Engineer: The target is a DUF5659 domain-containing protein from Bacillaceae, possibly just one domain of it. The binder is an antibody Fv.

Target: MSVNNIKNQLKTLCYYNNCEITHTFSKDGHPFLKVCCLKNTKTLQVTFVACQTIEYYEDVTKAASIIEKLINE

Starting Fv: VH: QVQLVQSGAEVKKPGASVKVSCKAFGYTFTDSGMHWVRQAPGQGLEWVGWILIYYGKTNYAQKFQGRVTMTRDTSISTAYMELSRLRSDDTAVYYCARPDEVDIDDMIWGQGTMVTVSS VL: DIQMTQSPSSVSASVGDRVTIACRASESISDALNWYQQRPGKAPQLLIYAASNLASGVPSRFSGSGSGTDFTLTINSLQPEDFATYYCQQNIYGKWTFGGGTKLEIK

Here is the predicted structure of the unmutated complex.
């Protein structure tokens, strides 16, 4: 999956940013990351499904680059 | 339905090591991570660390760095936690826990393993 | 590692009461805060994730609020099964930390 495709998906999440919409990125056929945009913000909440930990990103371009690296490693 | 079954109670002397097992039933074992959490008698919960089952990557609480090793054997759907150089204050119930398959925001817990460290 | 401080350490209450439990993080954890219930002799059970979301099957009398460093668990109209110990737990940046716990006892 390209970084531009990921970036567009993340922009869509922040456009509908009420935390009711989430996107799950898969890696090796498994749910890997769950992403939403926090209500009334541009903050992306990224949940690592396997370890049940969370990271936050304020920049869609940086988040998209990091996600692309993680799912394609 | 996912179920985690842990090994039986252990009694150890100070300076020894203990290895607790956690066997998973009723799911694809390699799709998740496994946390280990302990609780001393009458005290609160304390996170020890996690292992990613598929990748084998680990992350430990600073307090346990250098004394704990988490491993897994995917052929028998089992995760392990080994704690070395045991002290009396390592006496606790040790739990394994993993994400639920259906509700990935929820956790499934093992029944706990009592480890007693005494002279 | 991030420290989590809970208060009070214990509270005595009656069925039907409203109880509020506080949790403070040593640095900002945004919304990365969970609440667990542990009944005597049982493994912990998740109640609230990401500060305010009820886990599956959790009654609506439980609610969570807060962000950053200060968080609150509220239990409205206590039931007999709610007498347990409650823990907050942060899960930001690849690690977990539990608070010290709050024991809720029947008055």
């Amino acid at each position: 999956m390209s970084v531009n495709n990921i970036k567009n998906q993340l922009k869509t999440l922040c456009y509908y940013n009420n935390c009711e919409i989430t996107h799950t990125f898969s890696k090796d056929g498994h749910p890997f990351l769950k992403v939403c945009c926090l209500k009334n913000t541009k903050t992306l909440q990224v949940t690592f499904v396997a370890c049940q930990t969370i990271e936050y990103y304020e920049d869609v371009t940086k988040a998209a680059s990091i996600i692309e690296k993680l799912i394609n490693e | 339905q996912v179920q985690l079954v842990q090994s039986g109670a252990e009694v150890k002397k100070p300076g020894a090591s203990v290895k607790v097992s956690c066997k998973a039933f009723g799911y694809t074992f390699t799709d998740s991570g496994m946390h280990w959490v302990r609780q001393a008698p009458g005290q609160g919960l304390e996170w020890v660390g996690w292992i990613l089952i598929y990748y084998g990557k680990t992350n430990y609480a600073q307090k346990f760095q250098g004394r704990v090793t988490m491993t897994r054997d995917t052929s028998i759907s089992t995760a392990y936690m080994e704690l070395s150089r045991l002290r009396s204050d390592d006496t606790a119930v040790y739990y394994c826990a993993r994400p639920d398959e259906v509700d990935i925001d929820d956790m499934i817990w093992g029944q706990g393993t009592m480890v007693t460290v005494s002279s | 590692d991030i420290q989590m401080t809970q208060s009070p350490s214990s509270v005595s209450a009656s069925v039907g009461d409203r109880v509020t439990i506080a949790c403070r993080a040593s640095e900002s954890i945004s919304d990365a805060l969970n609440w667990y219930q542990q009944r005597p002799g049982k493994a912990p059970q998740l109640l609230i994730y990401a500060a305010s979301n009820l886990a599956s099957g959790v009654p609506s009398r439980f609610s969570g609020s807060g962000s950053g460093t200060d968080f609150t668990l509220t239990i409205n109209s206590l039931q007999p099964e709610d007498f347990a110990t409650y823990y907050c737990q942060q899960n930001i940046y690849g690690k977990w930390t539990f608070g010290g716990g709050t024991k809720l006892e029947i008055k």

Where is the site?

Analyst: It spans target strands and loops, including Lys27 to Phe32 and Ala50 to Glu58. Numbering is sequential along each chain. All structures and outcomes here are computed predictions, not measurements. Each mutant is made from and compared with the baseline, the best design so far.

Engineer: Light-chain Ser30 and Ile92 touch target Tyr56, while light-chain Asn91 hydrogen-bonds to the target backbone at Gln52 and Ile54. What do S30D, N91I and I92V do to the interaction?

Analyst: They are predicted to loosen it. No reliable pose emerges, so contacts cannot explain why.

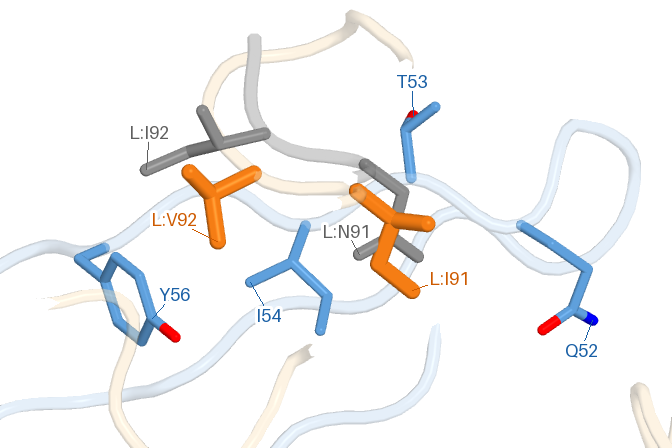
Light-chain N91I and I92V near target Gln52, Ile54 and Tyr56, with old side chains gray, new ones orange and target residues blue. These views use one predicted model apiece and draw its polar contacts as dashes; the text counts only contacts that most of the models share.

Engineer: Is weaker binding expected from light-chain S30R alone, replacing that serine against target Tyr56?

Analyst: No, better binding is expected, and this becomes the baseline. Arginine keeps the contact, hydrogen-bonds to target Thr43 and forms a salt bridge with target Glu58. Its reach and positive charge probably suit that acidic loop.

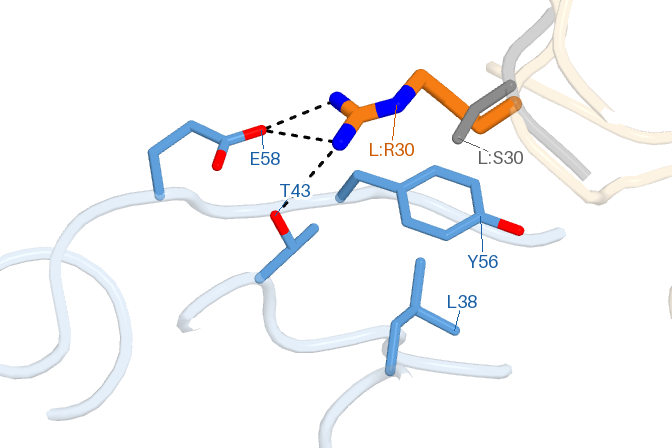
Light-chain S30R near target Thr43, Tyr56 and Glu58.

Engineer: Heavy-chain Asp105 pairs with target Lys34. Heavy-chain Met107 touches target Gln52, whose backbone hydrogen-bonds to light-chain Trp96. Are heavy-chain D105T and M107L tolerated with light-chain W96N?

Analyst: No, predicted affinity is lost. Leucine keeps its contact, but threonine and asparagine only graze the target. Losing the salt bridge or the aromatic bulk may contribute.

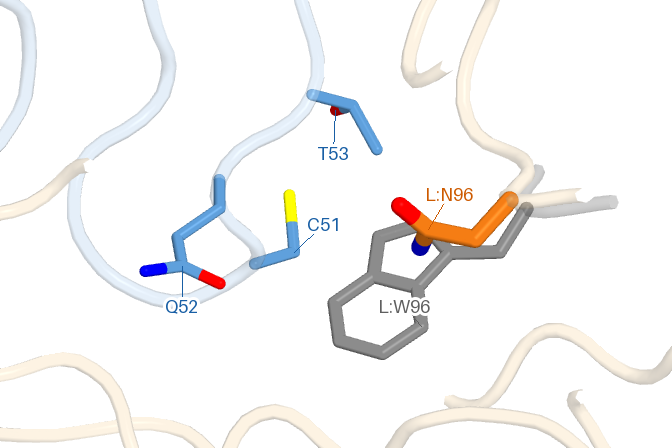
Light-chain W96N near target Cys51, Gln52 and Thr53.

Engineer: Light-chain Ile29 and Gly94 graze target Tyr56 and Thr53 respectively, and light-chain Asn91 bonds to the target backbone. What do I29E, N91P and G94M do?

Analyst: They loosen the modelled interaction. Methionine gains contacts with target Phe48 and Glu55, but proline loses the bond to target Gln52, as does heavy-chain Ile104. The losses may outweigh the gains.

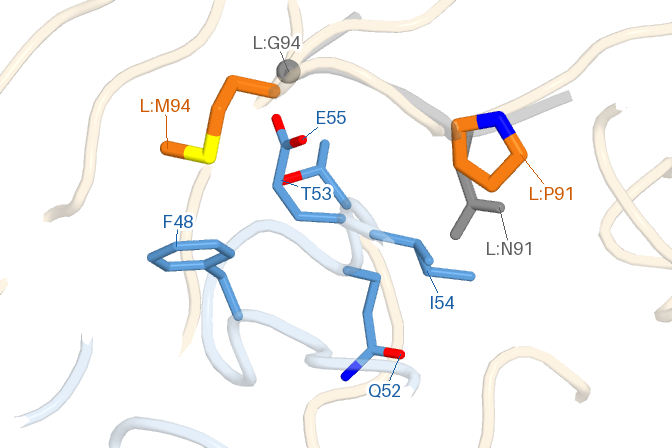
Light-chain N91P and G94M near target Phe48, Gln52, Ile54 and Glu55.

Engineer: Heavy-chain Met34 and Tyr54 have no steady contacts in this baseline, while light-chain Tyr93 pairs backbones with target Ile54. Is a mutant combining heavy-chain M34I and Y54R with light-chain Y93R predicted to bind less well?

Analyst: No, better binding is expected, and all three carry forward. Heavy-chain Arg54 lies against target His30 and hydrogen-bonds to it. Light-chain Arg93 keeps the backbone pairing and touches acidic target Glu55. Either arginine could help, but neither is isolated.

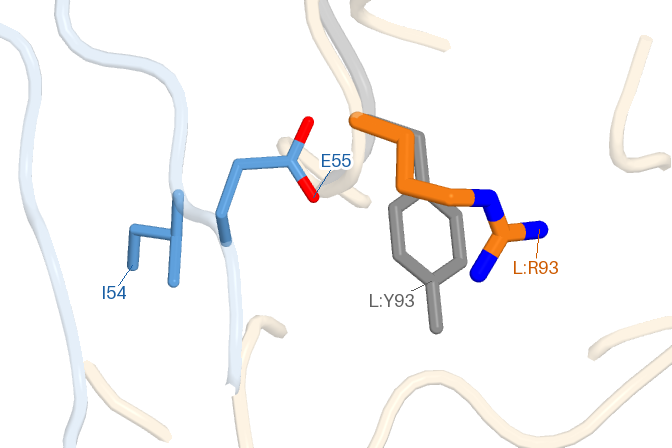
Light-chain Y93R near target Ile54 and Glu55.

Engineer: Light-chain Ile92 rests on target Tyr56. Is I92M tolerated?

Analyst: Yes, with predicted affinity about unchanged, so the baseline keeps isoleucine. Methionine touches the same ring, apparently an adequate hydrophobic replacement.

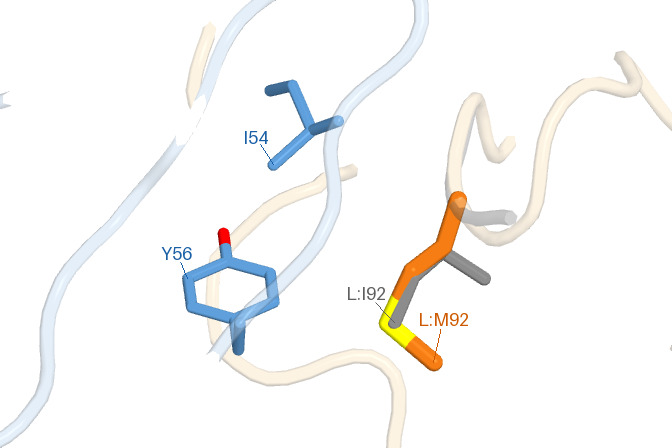
Light-chain I92M near target Ile54 and Tyr56.

Engineer: And what does light-chain I92V do at that same contact?

Analyst: It loosens the predicted interaction. Valine still touches target Tyr56, but light-chain Asp31 and Ala32 lose their backbone hydrogen bonds to that residue. The shorter side chain may support the neighboring loop's fit less well.

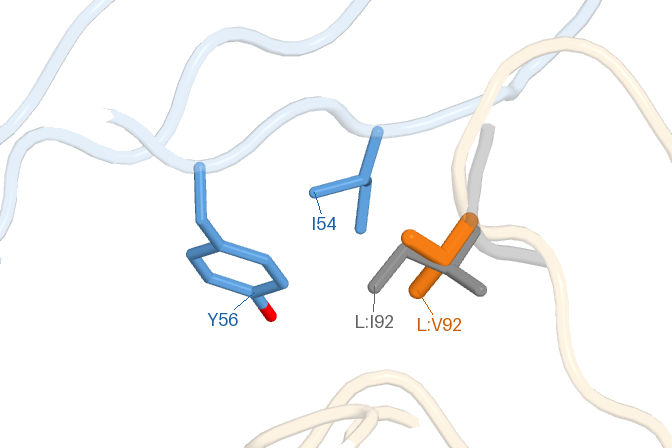
Light-chain I92V near target Ile54 and Tyr56.

Engineer: Heavy-chain Asp100 grazes target Gln52, heavy-chain Glu101 forms a salt bridge with target Lys34, and light-chain Trp96 bonds to the target backbone. Would heavy-chain D100Q and E101W with light-chain W96F be expected to bind less well?

Analyst: Yes, weaker binding is predicted. The new tryptophan meets target Val49, but the salt bridge is gone, and phenylalanine cannot donate the old hydrogen bond. Bonds to target Tyr56 also disappear, leaving several possible causes.

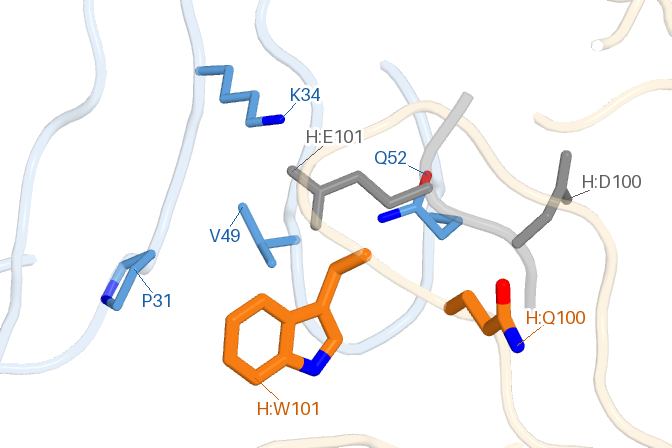
Heavy-chain E101W and D100Q near target Lys34, Val49 and Gln52.

Engineer: Heavy-chain Gly33 pairs backbones with target Ala50, heavy-chain Pro99 touches target Gln52, and light-chain Ala32 meets target Ile54 and Tyr56. Are heavy-chain G33A and P99N tolerated with light-chain A32D?

Analyst: No, predicted affinity falls sharply, and no dependable pose remains. These compact residues may have little room for added bulk or charge.

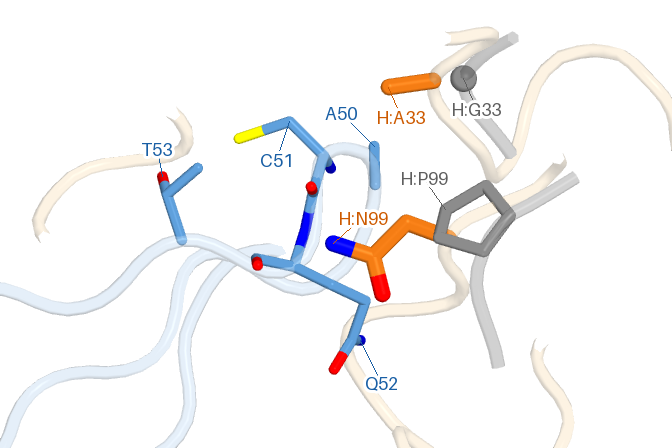
Heavy-chain P99N and G33A laid onto the earlier pose, near target Ala50, Cys51 and Gln52.

Engineer: Heavy-chain Asp31 brushes target His30 and Ala50, and heavy-chain Leu52 sits against target Ala50 and Cys51. What do D31K and L52I do?

Analyst: Nothing notable; the predicted interaction holds and the baseline stays. Lysine only brushes target His30 and isoleucine retains target Ala50, suggesting some latitude here.

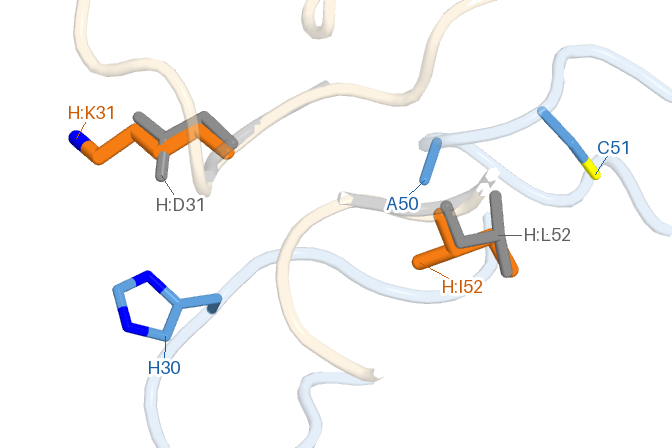
Heavy-chain L52I and D31K near target His30, Ala50 and Cys51.

Engineer: In the light chain, Asp31 bonds through its backbone to target Tyr56, Ala55 has no steady contact, and Trp96 bonds to target Gln52. Are D31N, A55Q and W96F expected to weaken binding?

Analyst: No, stronger binding is expected, and all three join the baseline. Asparagine keeps the backbone bond, while phenylalanine settles against target Gln52 and Thr53. The tryptophan's hydrogen bond seems dispensable, but W96F also appears in a mutant that fares worse, so credit stays with the combination.

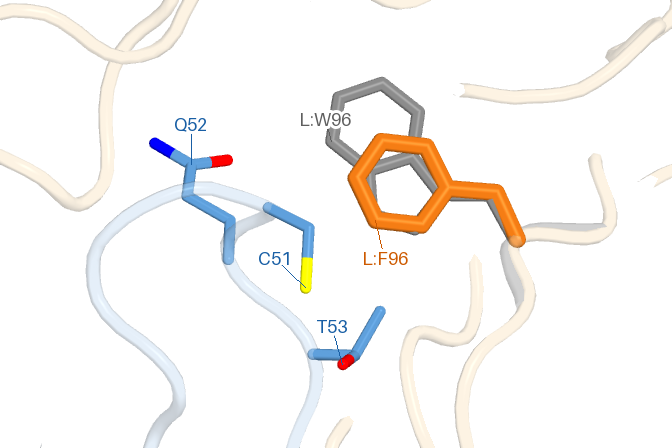
Light-chain W96F near target Cys51, Gln52 and Thr53.

Engineer: Heavy-chain Pro99 and Asp106 contact target Gln52, and light-chain Ala32 contacts target Ile54 and Tyr56. Are heavy-chain P99K and D106Y tolerated with light-chain A32Y?

Analyst: No, much predicted affinity is lost, and the pose is uncertain. Every replacement is larger, so crowding is plausible.

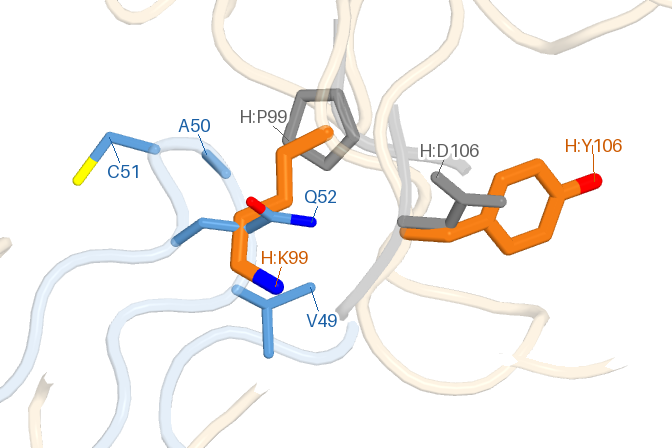
Heavy-chain P99K and D106Y laid onto the earlier pose, near target Val49 through Gln52.

Engineer: Heavy-chain His35 bonds to the backbone of target Cys51, and the backbone of heavy-chain Ile104 bonds to target Gln52. What do H35F and I104D do?

Analyst: They greatly loosen the predicted interaction, leaving no trustworthy pose. Phenylalanine cannot replace histidine's hydrogen bond, and aspartate puts charge in place of a hydrophobic group. Either might be costly.

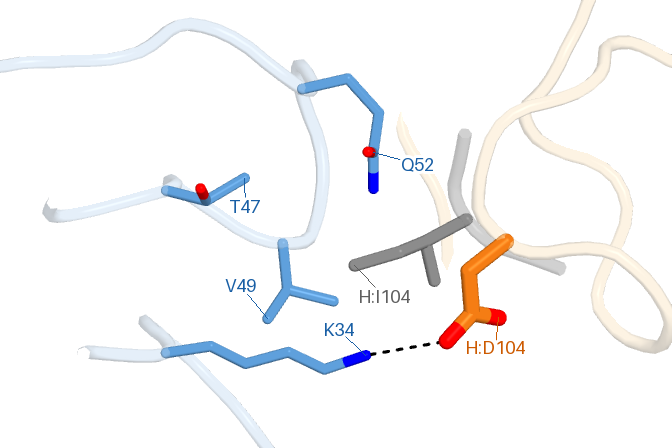
Heavy-chain I104D near target Lys34, Val49 and Gln52.

Engineer: Heavy-chain Pro99 and Ile104 both contact target Gln52. Would P99K with I104R be expected to bind less well?

Analyst: Yes, far weaker binding is predicted, with no reliable placement. Long cationic side chains may fit poorly here. Every mutant replacing this proline fares far worse, although none changes it alone.

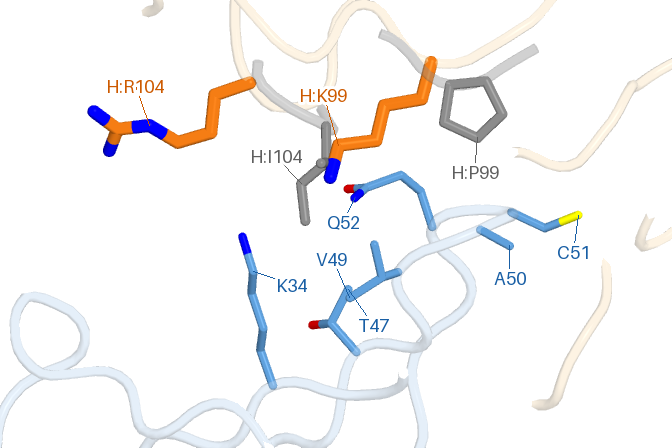
Heavy-chain P99K and I104R near target Lys34, Val49, Cys51 and Gln52.

Engineer: Heavy-chain Arg54 touches target His30. Light-chain Arg30 engages target Thr43, Tyr56 and Glu58, and light-chain Ile92 shares that tyrosine. Is heavy-chain R54E tolerated with light-chain R30S and I92L?

Analyst: No, computed affinity drops. Glutamate finds no steady partner, and serine and leucine touch only target Tyr56. Undoing the earlier S30R gain probably contributes.

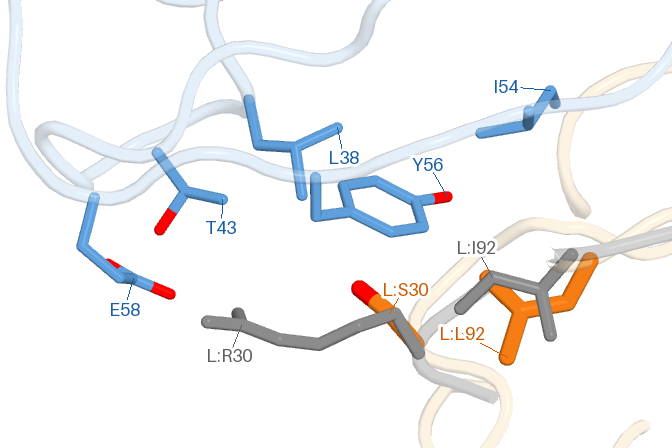
Light-chain R30S and I92L near target Thr43, Tyr56 and Glu58.

Engineer: Light-chain Asn31 bonds through its backbone to target Tyr56, which light-chain Ile92 also touches. What do N31D and I92V do?

Analyst: They loosen the modelled interaction. Valine contacts target Ile54 and Tyr56, but light-chain residues 31 and 32 lose their bonds to the tyrosine. This echoes I92V alone, so valine may be sufficient to explain it.

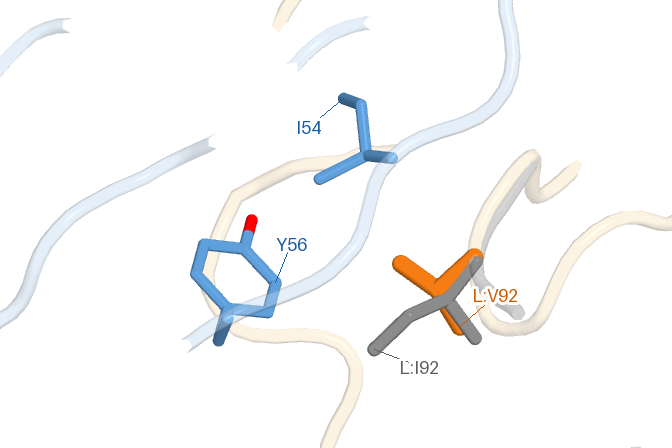
Light-chain I92V beside target Ile54 and Tyr56.

Engineer: Heavy-chain Leu52 rests on target Ala50 and Cys51, while heavy-chain Asp105 now just grazes target Gln52. Is weaker binding expected from L52D with D105G?

Analyst: No, better binding is predicted, and both carry forward. Their own contacts do not explain it: aspartate only skims the target and glycine has no steady partner. Heavy-chain His35 gains packing with target Cys51, and heavy-chain Tyr55 gains contacts with target Phe32 and the Lys27 backbone, so the loops may settle differently.

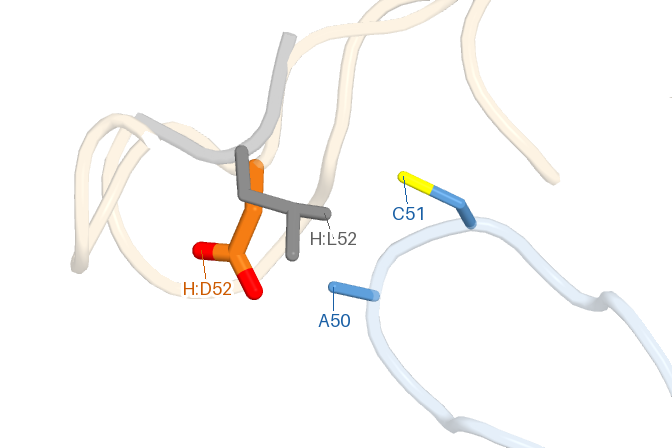
Heavy-chain L52D near target Ala50 and Cys51.

Engineer: Heavy-chain Tyr55 lies against target Lys27 and Phe32, hydrogen-bonding to target Asp28 and the Lys27 backbone. Is Y55W tolerated?

Analyst: Yes, predicted affinity is about the same, and tyrosine stays. Tryptophan keeps these contacts except the backbone bond, suggesting either aromatic serves.

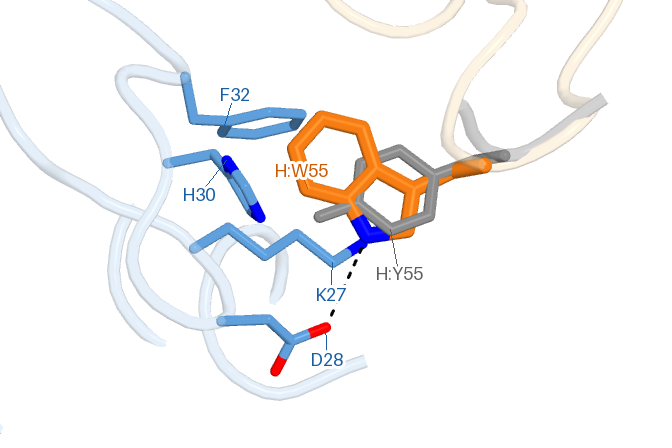
Heavy-chain Y55W near target Lys27, Asp28 and Phe32.

Engineer: Which design is best overall?

Analyst: The one with heavy-chain M34I, L52D, Y54R and D105G, and light-chain S30R, D31N, A55Q, Y93R and W96F. It is predicted to bind far better than the start, with a confidently modelled interface.

Its sequence: VH: QVQLVQSGAEVKKPGASVKVSCKAFGYTFTDSGIHWVRQAPGQGLEWVGWIDIRYGKTNYAQKFQGRVTMTRDTSISTAYMELSRLRSDDTAVYYCARPDEVDIGDMIWGQGTMVTVSS VL: DIQMTQSPSSVSASVGDRVTIACRASESIRNALNWYQQRPGKAPQLLIYAASNLQSGVPSRFSGSGSGTDFTLTINSLQPEDFATYYCQQNIRGKFTFGGGTKLEIK

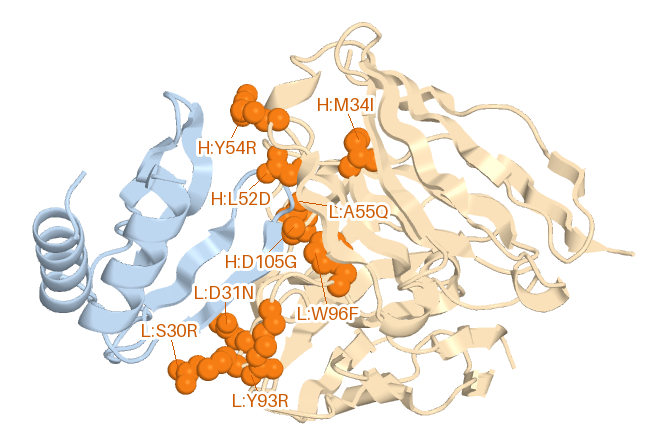
The final complex, with the target pale blue, the binder pale orange and side chains that differ from the start as orange spheres.

Engineer: What does this target want from a binder?

Analyst: The predictions favor hydrogen bonds along the target backbone from Ala50 to Ile54. Heavy-chain Gly33 and light-chain Arg93 supply backbone partners, while heavy-chain His35 and light-chain Asn91 offer polar side chains. Heavy-chain Trp50 and Pro99 and an aromatic at light-chain 96 pack alongside.

On one flank, they favor arginine at light-chain 30 reaching target Thr43 and Glu58, the only gain isolated to one substitution, and isoleucine or methionine at light-chain 92 against target Tyr56. On the other, they favor tyrosine or tryptophan at heavy-chain 55 and, less certainly, arginine at heavy-chain 54 against target His30.

They argue against valine at light-chain 92. On the evidence of combinations only, they also discourage replacing heavy-chain Gly33, His35 or Pro99 or light-chain Asn91, enlarging light-chain Ala32, and putting a charge at heavy-chain 104.